Mutating a minibinder against a Flavobacteriaceae VWFA domain-containing protein

The starting design was a 66-residue minibinder that set three strands and a helix against a VWFA domain-containing protein from Flavobacteriaceae. All structures were modelled, and every statement about binding is a prediction drawn from them rather than a measurement.

Target sequence, possibly a single domain: MKKTKTIFPLFILILFFSCAKDSINKKDVDNKNSVITSKNTSTQNLNISFLLDLSDRINPQKYPNESMEFYQRDIAYIKSVSEAFDTHLRNKRVRQMNDKIQLFFDPAPLNENINKISNQLKYNVYKDNINLELLDNIKETYTKKPIEIYDLAIKDNSYVGSDTWRFFKNKIKDFCIEDDHRNILVILTDGYIFHKNTQIKEDNYTSYLTPQIIRKFRLNSSNWEEKIEKEKYGFIPATDHLESLEILVLGINPDKKNSYEQDVIVKYWSNWFKSMKVIKYNIKSAGLPSNMDKIIKDFILAK

Starting design: MARTFTLSAESQYDPSGNRNFIVQVREEGDDEEDYFLIDARMLPTYPGDTDDDLFARARDHAAELL

This is the structural model for those sequences.
């Protein structure tokens, strides 16, 4: 089924204000055979999930940054991921489309408008629904709607926190892992984990990590890594068999009073992912978005 | 390993006036039709481009993705 329209520059301006106009297709009558020496044998279906830590870490009055507020960095990181997703889809044939992108919180925010916005961020792209308008809409939504989420969360000033450990325990397999997909979880967090309802300790393993706990364990000196290994400090494994999941952690922002704290946080998270057999991960500090854009896109678009 | 494809392009305009190329891809021995959706905004343009130049550029882009 083909419709042909010729649109000159002046007619384009007129057509922008006309709804329900038929599109004009111009058909290329010069069919050329091509011999291609390489084969794209990968039908890589992406399943991208975000987990946003909406704790008070996002509050610009509590945690100011003169260069760029941390919540603004998060918004830019989300945009970079959505741009990589768009690039990935545009490089696929339509018959190959079976790709997903969505955004989660745990616990769900009390503000129902934030939950409504997260529902608007769920996209499933199939051969039957793909068009360039959909691709533009996904990218636009992931650029603009996170701004609304953070604005509402900050304005509400009633931060419900983020229960990352419980998300891994109860939800990650059902929500973030699908068969026949490359599953990627992008976590936007400062690297601390704490929720009042999820305070589990088994020997020296915990479901939480805070600046106070790092200080309590004396992980503020040059032998911090030896202490972690000797005393068995770490996160409790929340689940197992995450061999089909890749994880990108963005926004690590340690307490500046301890010069080893970023290393401790990264070690806690990396050991945790290893214990749950996550196949690939990267853990990044809250860098400026211009520095992080390539890092994010390289992770998502990795072959 | 050489594979043979026949590429043909058509274009249409979305409601915002942006040009889209649909590059049909037919592999020798494959009965099913498939295609790339190529956004004209992502293709390089030069002064003096004709429509034939743009169609060829869209086909060349699709060929690189194969």
């Amino acid at each position: 089924m083909k419709k042909t329209k010729t649109i000159f520059p002046l007619f384009i301006l007129i057509l922008f204000f006309s709804c329900a106009k038929d599109s004009i297709n111009k058909k290329d009558v010069d069919n050329k055979n091509s011999v291609i020496t390489s084969k794209n044998t990968s039908t890589q279906n992406l399943n991208i999930s975000f987990l946003l830590d909406l704790s008070d870490r996002i509050n610009p009055q509590k945690y100011p940054n003169e260069s760029m507020e941390f919540y603004q960095r998060d918004i830019a990181y989300i945009k970079s991921v959505s741009e990589a997703f768009d690039t990935h889809l545009r490089n696929k044939r339509v018959r190959q489309m079976n790709d997903k992108i969505q955004l989660f919180f745990d616990p769900a925010p009390l503000n129902e408008n934030i939950n409504k916005i997260s529902n608007q961020l769920k996209y499933n792209v199939y051969k039957d629904n793909i068009n360039l308008e959909l691709l533009d809409n996904i990218k636009e939504t992931y650029t603009k709607k996170p701004i609304e989420i953070y604005d509402l969360a900050i304005k509400d000033n009633s931060y419900v926190g983020s229960d990352t450990w419980r998300f891994f325990k109860n939800k990650i397999k059902d929500f973030c892992i699908e068969d026949d997909h490359r599953n990627i979880l992008v976590i936007l967090t400062d690297g601390y984990i704490f929720h009042k309802n999820t305070q589990i300790k088994e020997d020296n393993y915990t479901s939480y990590l805070t600046p106070q706990i790092i200080r309590k364990f004396r992980l503020n000196s040059s032998n911090w890594e030896e202490k972690i290994e000797k005393e068995k400090y770490g996160f409790i494994p929340a689940t197992d068999h995450l061999e089909s999941l890749e994880i990108l952690v963005l926004g690590i922002n340690p307490d500046k009073k301890n010069s080893y704290e970023q290393d401790v946080i990264v070690k806690y998270w990396s050991n945790w992912f290893k214990s749950m057999k996550v196949i690939k991960y990267n853990i990044k500090s809250a860098g400026l978005p211009s520095n992080m854009d390539k890092i994010i896109k390289d992770f998502i678009l990795a072959k | 390993m050489a594979r043979t494809f026949t590429l043909s392009a058509e274009s249409q305009y979305d409601p915002s006036g942006n040009r889209n190329f649909i590059v049909q891809v037919r592999e020798e021995g494959d009965d099913e039709e498939d295609y790339f959706l190529i956004d004209a905004r992502m293709l390089p343009t030069y002064p003096g481009d004709t429509d034939d130049d743009l169609f060829a550029r869209a086909r060349d882009h699709a060929a690189e993705l194969l």

The binder's first strand made backbone hydrogen bonds along the target stretch from K26 to I36. Its third strand lay against target K92 to R95, and its helix reached from target K26 to target N91. Below, mutations and unqualified residues belong to the binder.

1. The first mutant combined F5Y and E33P. In the first strand, F5 paired with target S34 and rested on target I36, while loop residue E33 grazed target R95. With both in place, the binder was predicted to outbind the starting design, and it became the running best. Y5 now paired with target I36 and also touched target S38, whereas P33 stayed peripheral. The altered pairing may have helped, but neither mutation was tested alone.

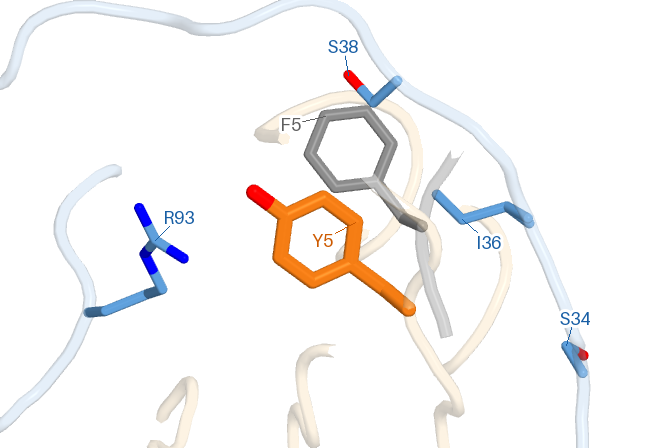
F5Y, with the old side chain gray, the new one orange, and target S34, I36 and S38 blue. Only one of the repeated predictions is pictured each time, with dashes for its possible hydrogen bonds; the text goes by what most predictions agree on, which may be fewer bonds.

2. L65R replaced a helix leucine lying against target N91. For predicted binding, it was highly beneficial and was carried forward. R65 hydrogen-bonded to that asparagine, as leucine's side chain cannot. Elsewhere, P15 met target E133 and D136, and two salt bridges disappeared. The gain may reflect this wider readjustment as much as the new bond.

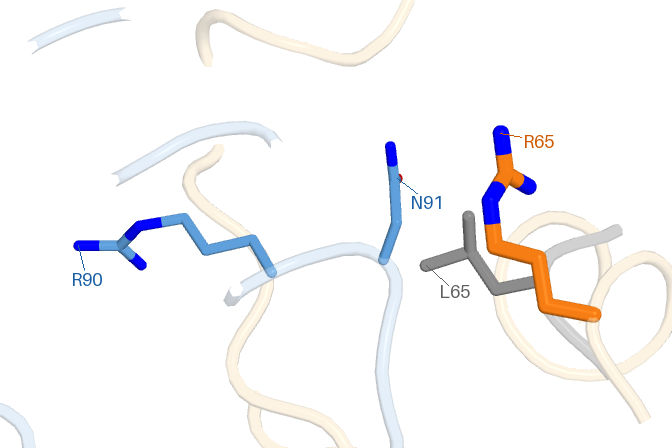
L65R beside target R90 and N91.

3. E10R and Q12E in the first strand accompanied Y46E in a loop. E10 had touched target V29 and formed a salt bridge with target K27, which Q12 also contacted; Y46 had no lasting partner. Applied to the running best, the set favored binding in the model and was kept. R10 retained only target V29, E12 met target L132, and E46 remained free. These contacts do not readily explain the gain.

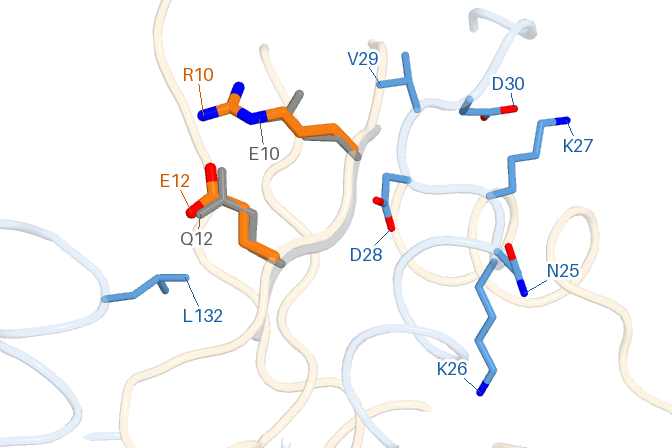
E10R and Q12E with target K27, V29 and L132.

4. Y5K, H61R and R65L changed the tyrosine on target I36 and two helix residues hydrogen-bonded to target N91. Once they were made, the modelled interaction was roughly preserved, and the running best stood. K5 hydrogen-bonded to target S38 and N40, and R61 to target N91, which L65 merely touched. New contacts may have offset the loss of R65.

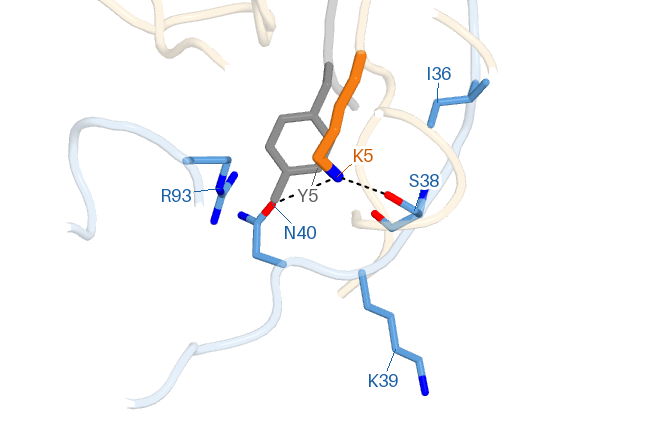
Y5K near target I36, S38 and N40.

5. T6M altered a first-strand residue resting on target N33. With it in place, the binder was predicted to match the running best, and it was not kept. Methionine touched the same asparagine, suggesting that a longer, nonpolar side chain had little to gain there.

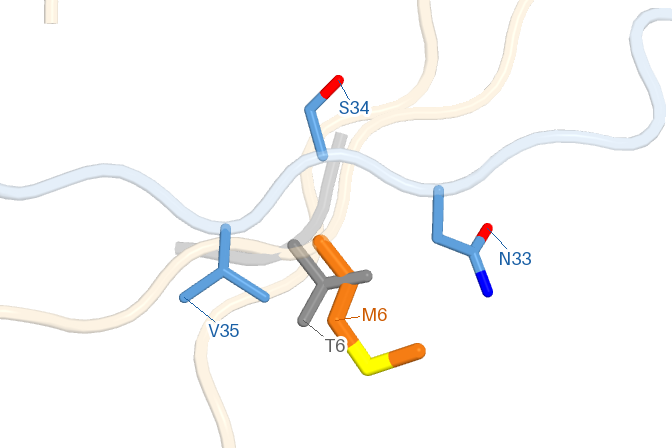
T6M alongside target N33, S34 and V35.

6. F55Y and R65H changed helix residues contacting target K27 to D30 and target N91, respectively. For predicted binding, the pair was neutral and was set aside. Y55 hydrogen-bonded to the backbone of target K27 and D28, while H65 touched target N91 without a hydrogen bond. Gain and loss may have cancelled.

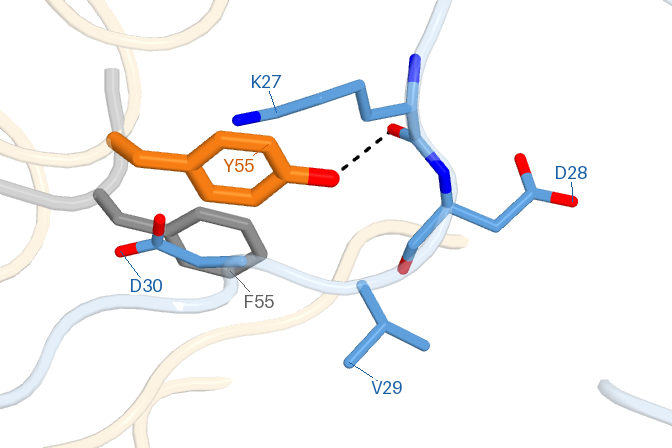
F55Y with target K27 to D30.

7. S16D and L66Y replaced a loop serine hydrogen-bonded to target D136 and the terminal leucine on target I36 and R93. Applied to the running best, they disfavored predicted binding and were dropped. The binder shifted, D16 had no steady partner, Y66 kept only target R93, and R3 and Y5 lost their backbone pairing. Repulsion between D16 and target D136 was one plausible cause.

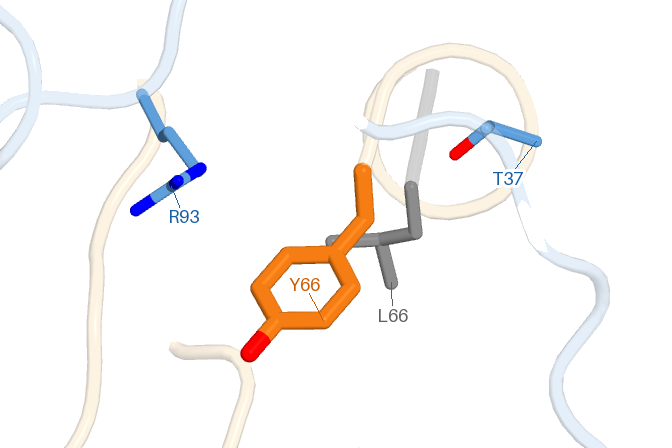
L66Y near target T37 and R93, with the old binder laid onto the new pose.

8. R3F, D34E and R59G came together. R3 had paired with target S38, third-strand D34 had held target R93 to R95, and helix residue R59 had bonded to target D30 and S34. Once they were made, the computed interaction was undermined, and the mutant was discarded. In a shifted pose, F3 paired with target I36, E34 formed a salt bridge with target R95, and G59 lost contact. Disrupted pairing at Y5 and L7 probably contributed.

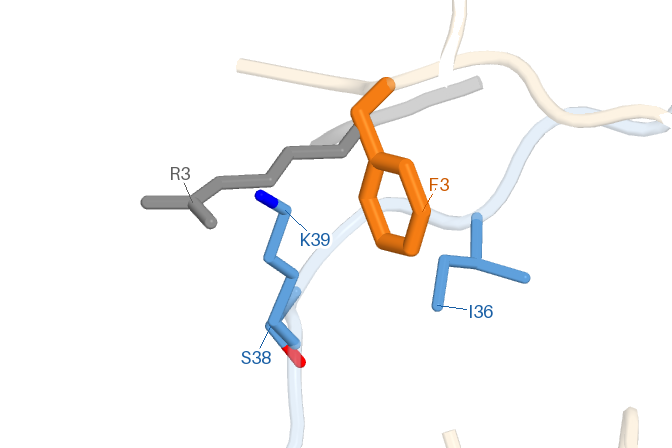
R3F near target I36, S38 and K39, with the old binder superposed on the new pose.

9. D52E and L66F altered a helix aspartate salt-bridged to target K27 and the leucine on target I36 and R93. With both in place, the modelled binder appeared to match the running best, which was retained. E52 switched to target K32, and F66 added backbone bonds to target N40 and T41. R3 lost its pairing, perhaps offsetting these additions.

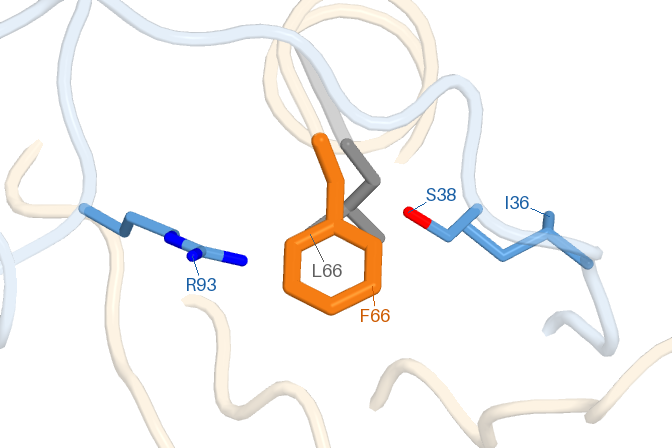
L66F with target I36, S38 and R93, the old binder overlaid on the new pose.

10. A63V enlarged a helix residue touching target I36. For predicted binding, it was neutral and was not adopted. Valine met the same isoleucine while T6, L7 and F55 lost some packing, so the extra bulk seemed to offer no net benefit.

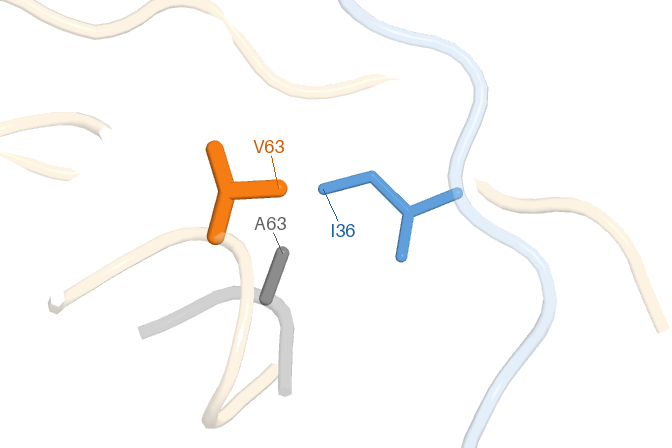
A63V beside target I36.

11. R10K, D51L and F55K changed the arginine on target V29 and two helix residues: D51, hydrogen-bonded to target K27, and F55, covering target K27 to D30. Applied to the running best, they strongly disfavored predicted binding and were rejected. K10 only brushed target D28, L51 lost contact, and K55 engaged target D28 alone. Losing the ring's broad cover of this loop was a likely cause, though not isolated.

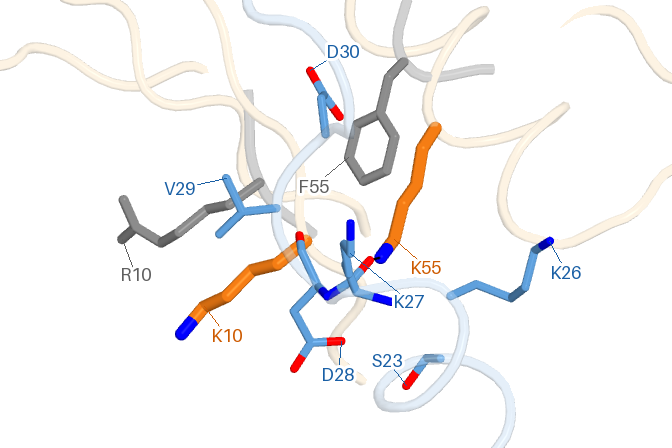
F55K and R10K with target K27 to D30.

12. R10N and L37M replaced the arginine on target V29 and a third-strand leucine nestled among target V94, I130, N131, L132 and L135. Once they were made, the predicted interaction was preserved, and neither was kept. N10 still touched target V29, and M37 retained those neighbors except target V94. This largely hydrophobic patch apparently accepted another nonpolar side chain.

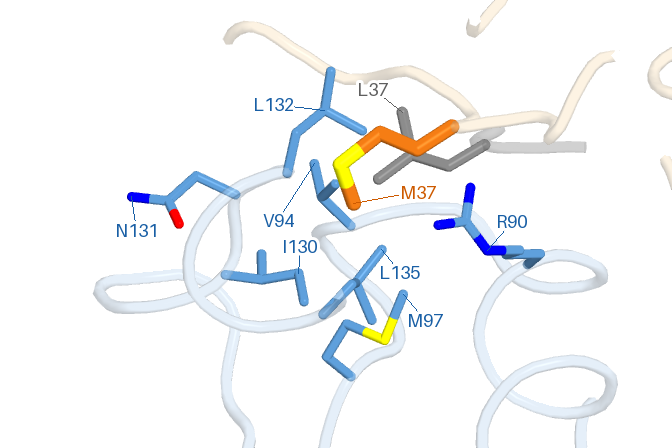
L37M among target V94, I130, L132 and L135.

13. L37F and D51L changed the same leucine and the aspartate on target K27. With both in place, the binder was expected to match the running best, which stayed. F37 covered the same patch, and L51 touched target D28. This tolerance suggests that D51L alone did not account for mutant 11.

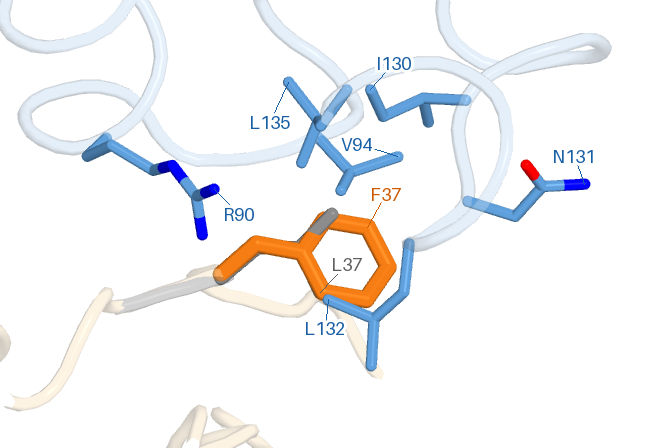
L37F among target V94, I130, L132 and L135.

14. D39E, in the third strand, and R59K changed residues salt-bridged to target K139 and D30, respectively. For computed binding, the pair was neutral and was left behind. Both bridges survived, presumably because the charges were conserved, and E39 added one to target R90 without evident benefit.

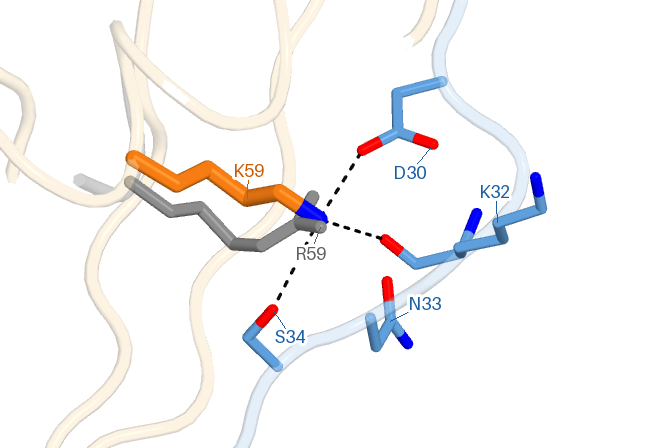
R59K near target D30, K32 and S34.

15. R10Y and Y35P replaced the arginine on target V29 and a third-strand tyrosine paired with target V94. Applied to the running best, they were binding-neutral in the model and were not kept. Y10 additionally reached target L10 and K27, and P35 preserved the pairing. That bond probably used the carbonyl of position 35, since proline lacks an amide hydrogen.

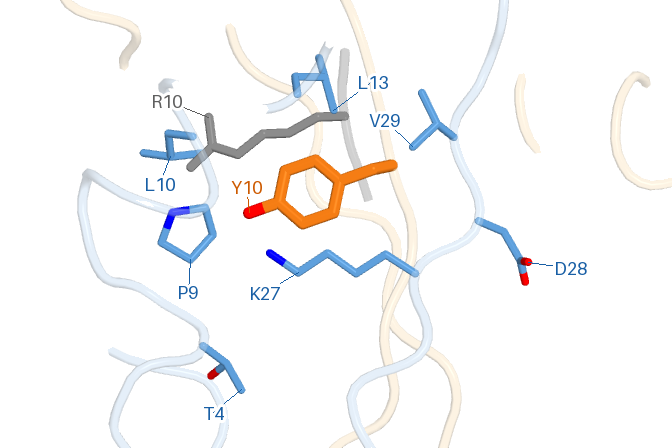
R10Y with target L10, K27 and V29.

16. L7Q and R65T altered a first-strand leucine paired with target S34 and the arginine bonded to target N91. Once they were made, the predicted interaction was undermined, and both were dropped. Q7 touched target I36 but lost the pairing, T65 only skimmed target T41 and N91, and D34 lost its salt bridge. A loosened strand or threonine's short reach could have been responsible.

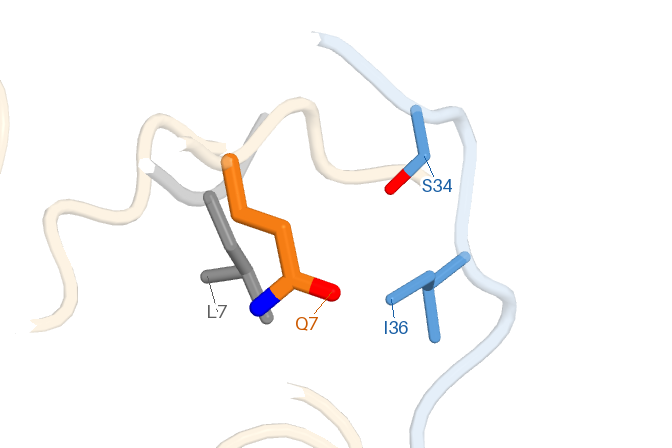
L7Q beside target S34 and I36.

17. D14H and H61W replaced a first-strand aspartate against target D136 and the helix histidine hydrogen-bonded to target R90 and N91. With both in place, the binder was predicted to fall far short of the running best, which stood. H14 exchanged a like-charge contact for a hydrogen bond to target D136, but W61 lost both bonds and P15 left target E133 and D136. Tryptophan's bulk or the disturbed loop may have outweighed the charge relief.

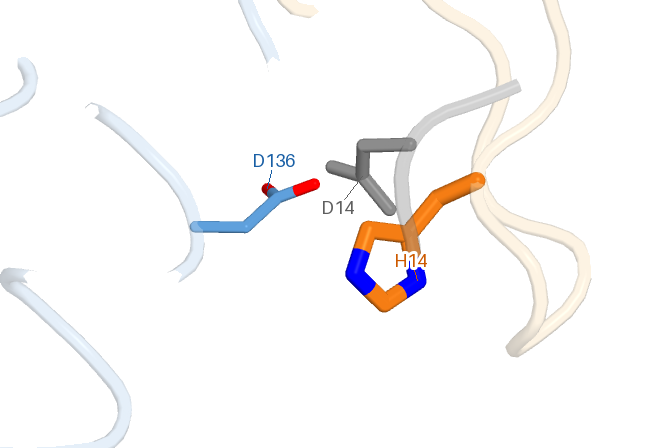
D14H beside target D136, with the old binder laid onto the new pose.

The best design overall was mutant 3, carrying F5Y, E10R, Q12E, E33P, Y46E and L65R. Its interface was modelled with confidence, and it was predicted to bind far better than the start.

Final design: MARTYTLSARSEYDPSGNRNFIVQVREEGDDEPDYFLIDARMLPTEPGDTDDDLFARARDHAAERL

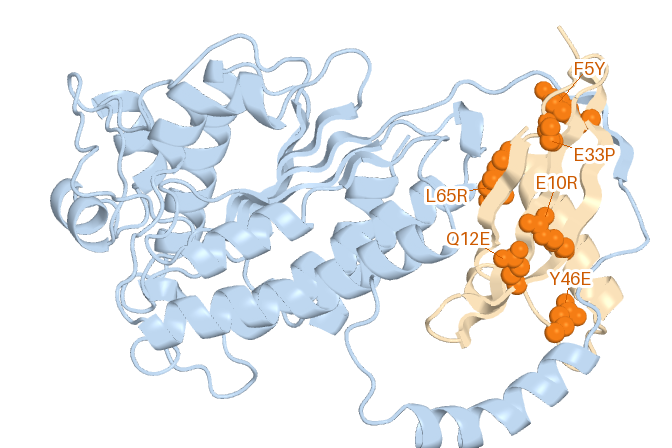
The final complex, with the target pale blue, the binder pale orange and the mutated side chains as orange spheres.

Overall, the predictions favored a first strand paired through positions 3, 5, 7, 9 and 11 with target S38, I36, S34, D30 and D28. In the third strand, the preferred design used D34 against basic target R93 and R95, and a large nonpolar residue at 37 against target I130, L132 and L135. In the helix, the predictions favored an aromatic ring at 55, a positive charge at 59 facing target D30, and hydrogen-bond donors at 61 or 65 facing target N91. Only arginine at 65 was shown to improve predicted binding on its own, while positions 6, 10 and 63 tolerated substitution.

The changes to avoid were inferred from combined mutants. The predictions disfavored disrupting the strand pairing, placing an acid at 16 near target D136, removing the ring at 55 or the side chain at 59, and introducing tryptophan at 61 or threonine at 65.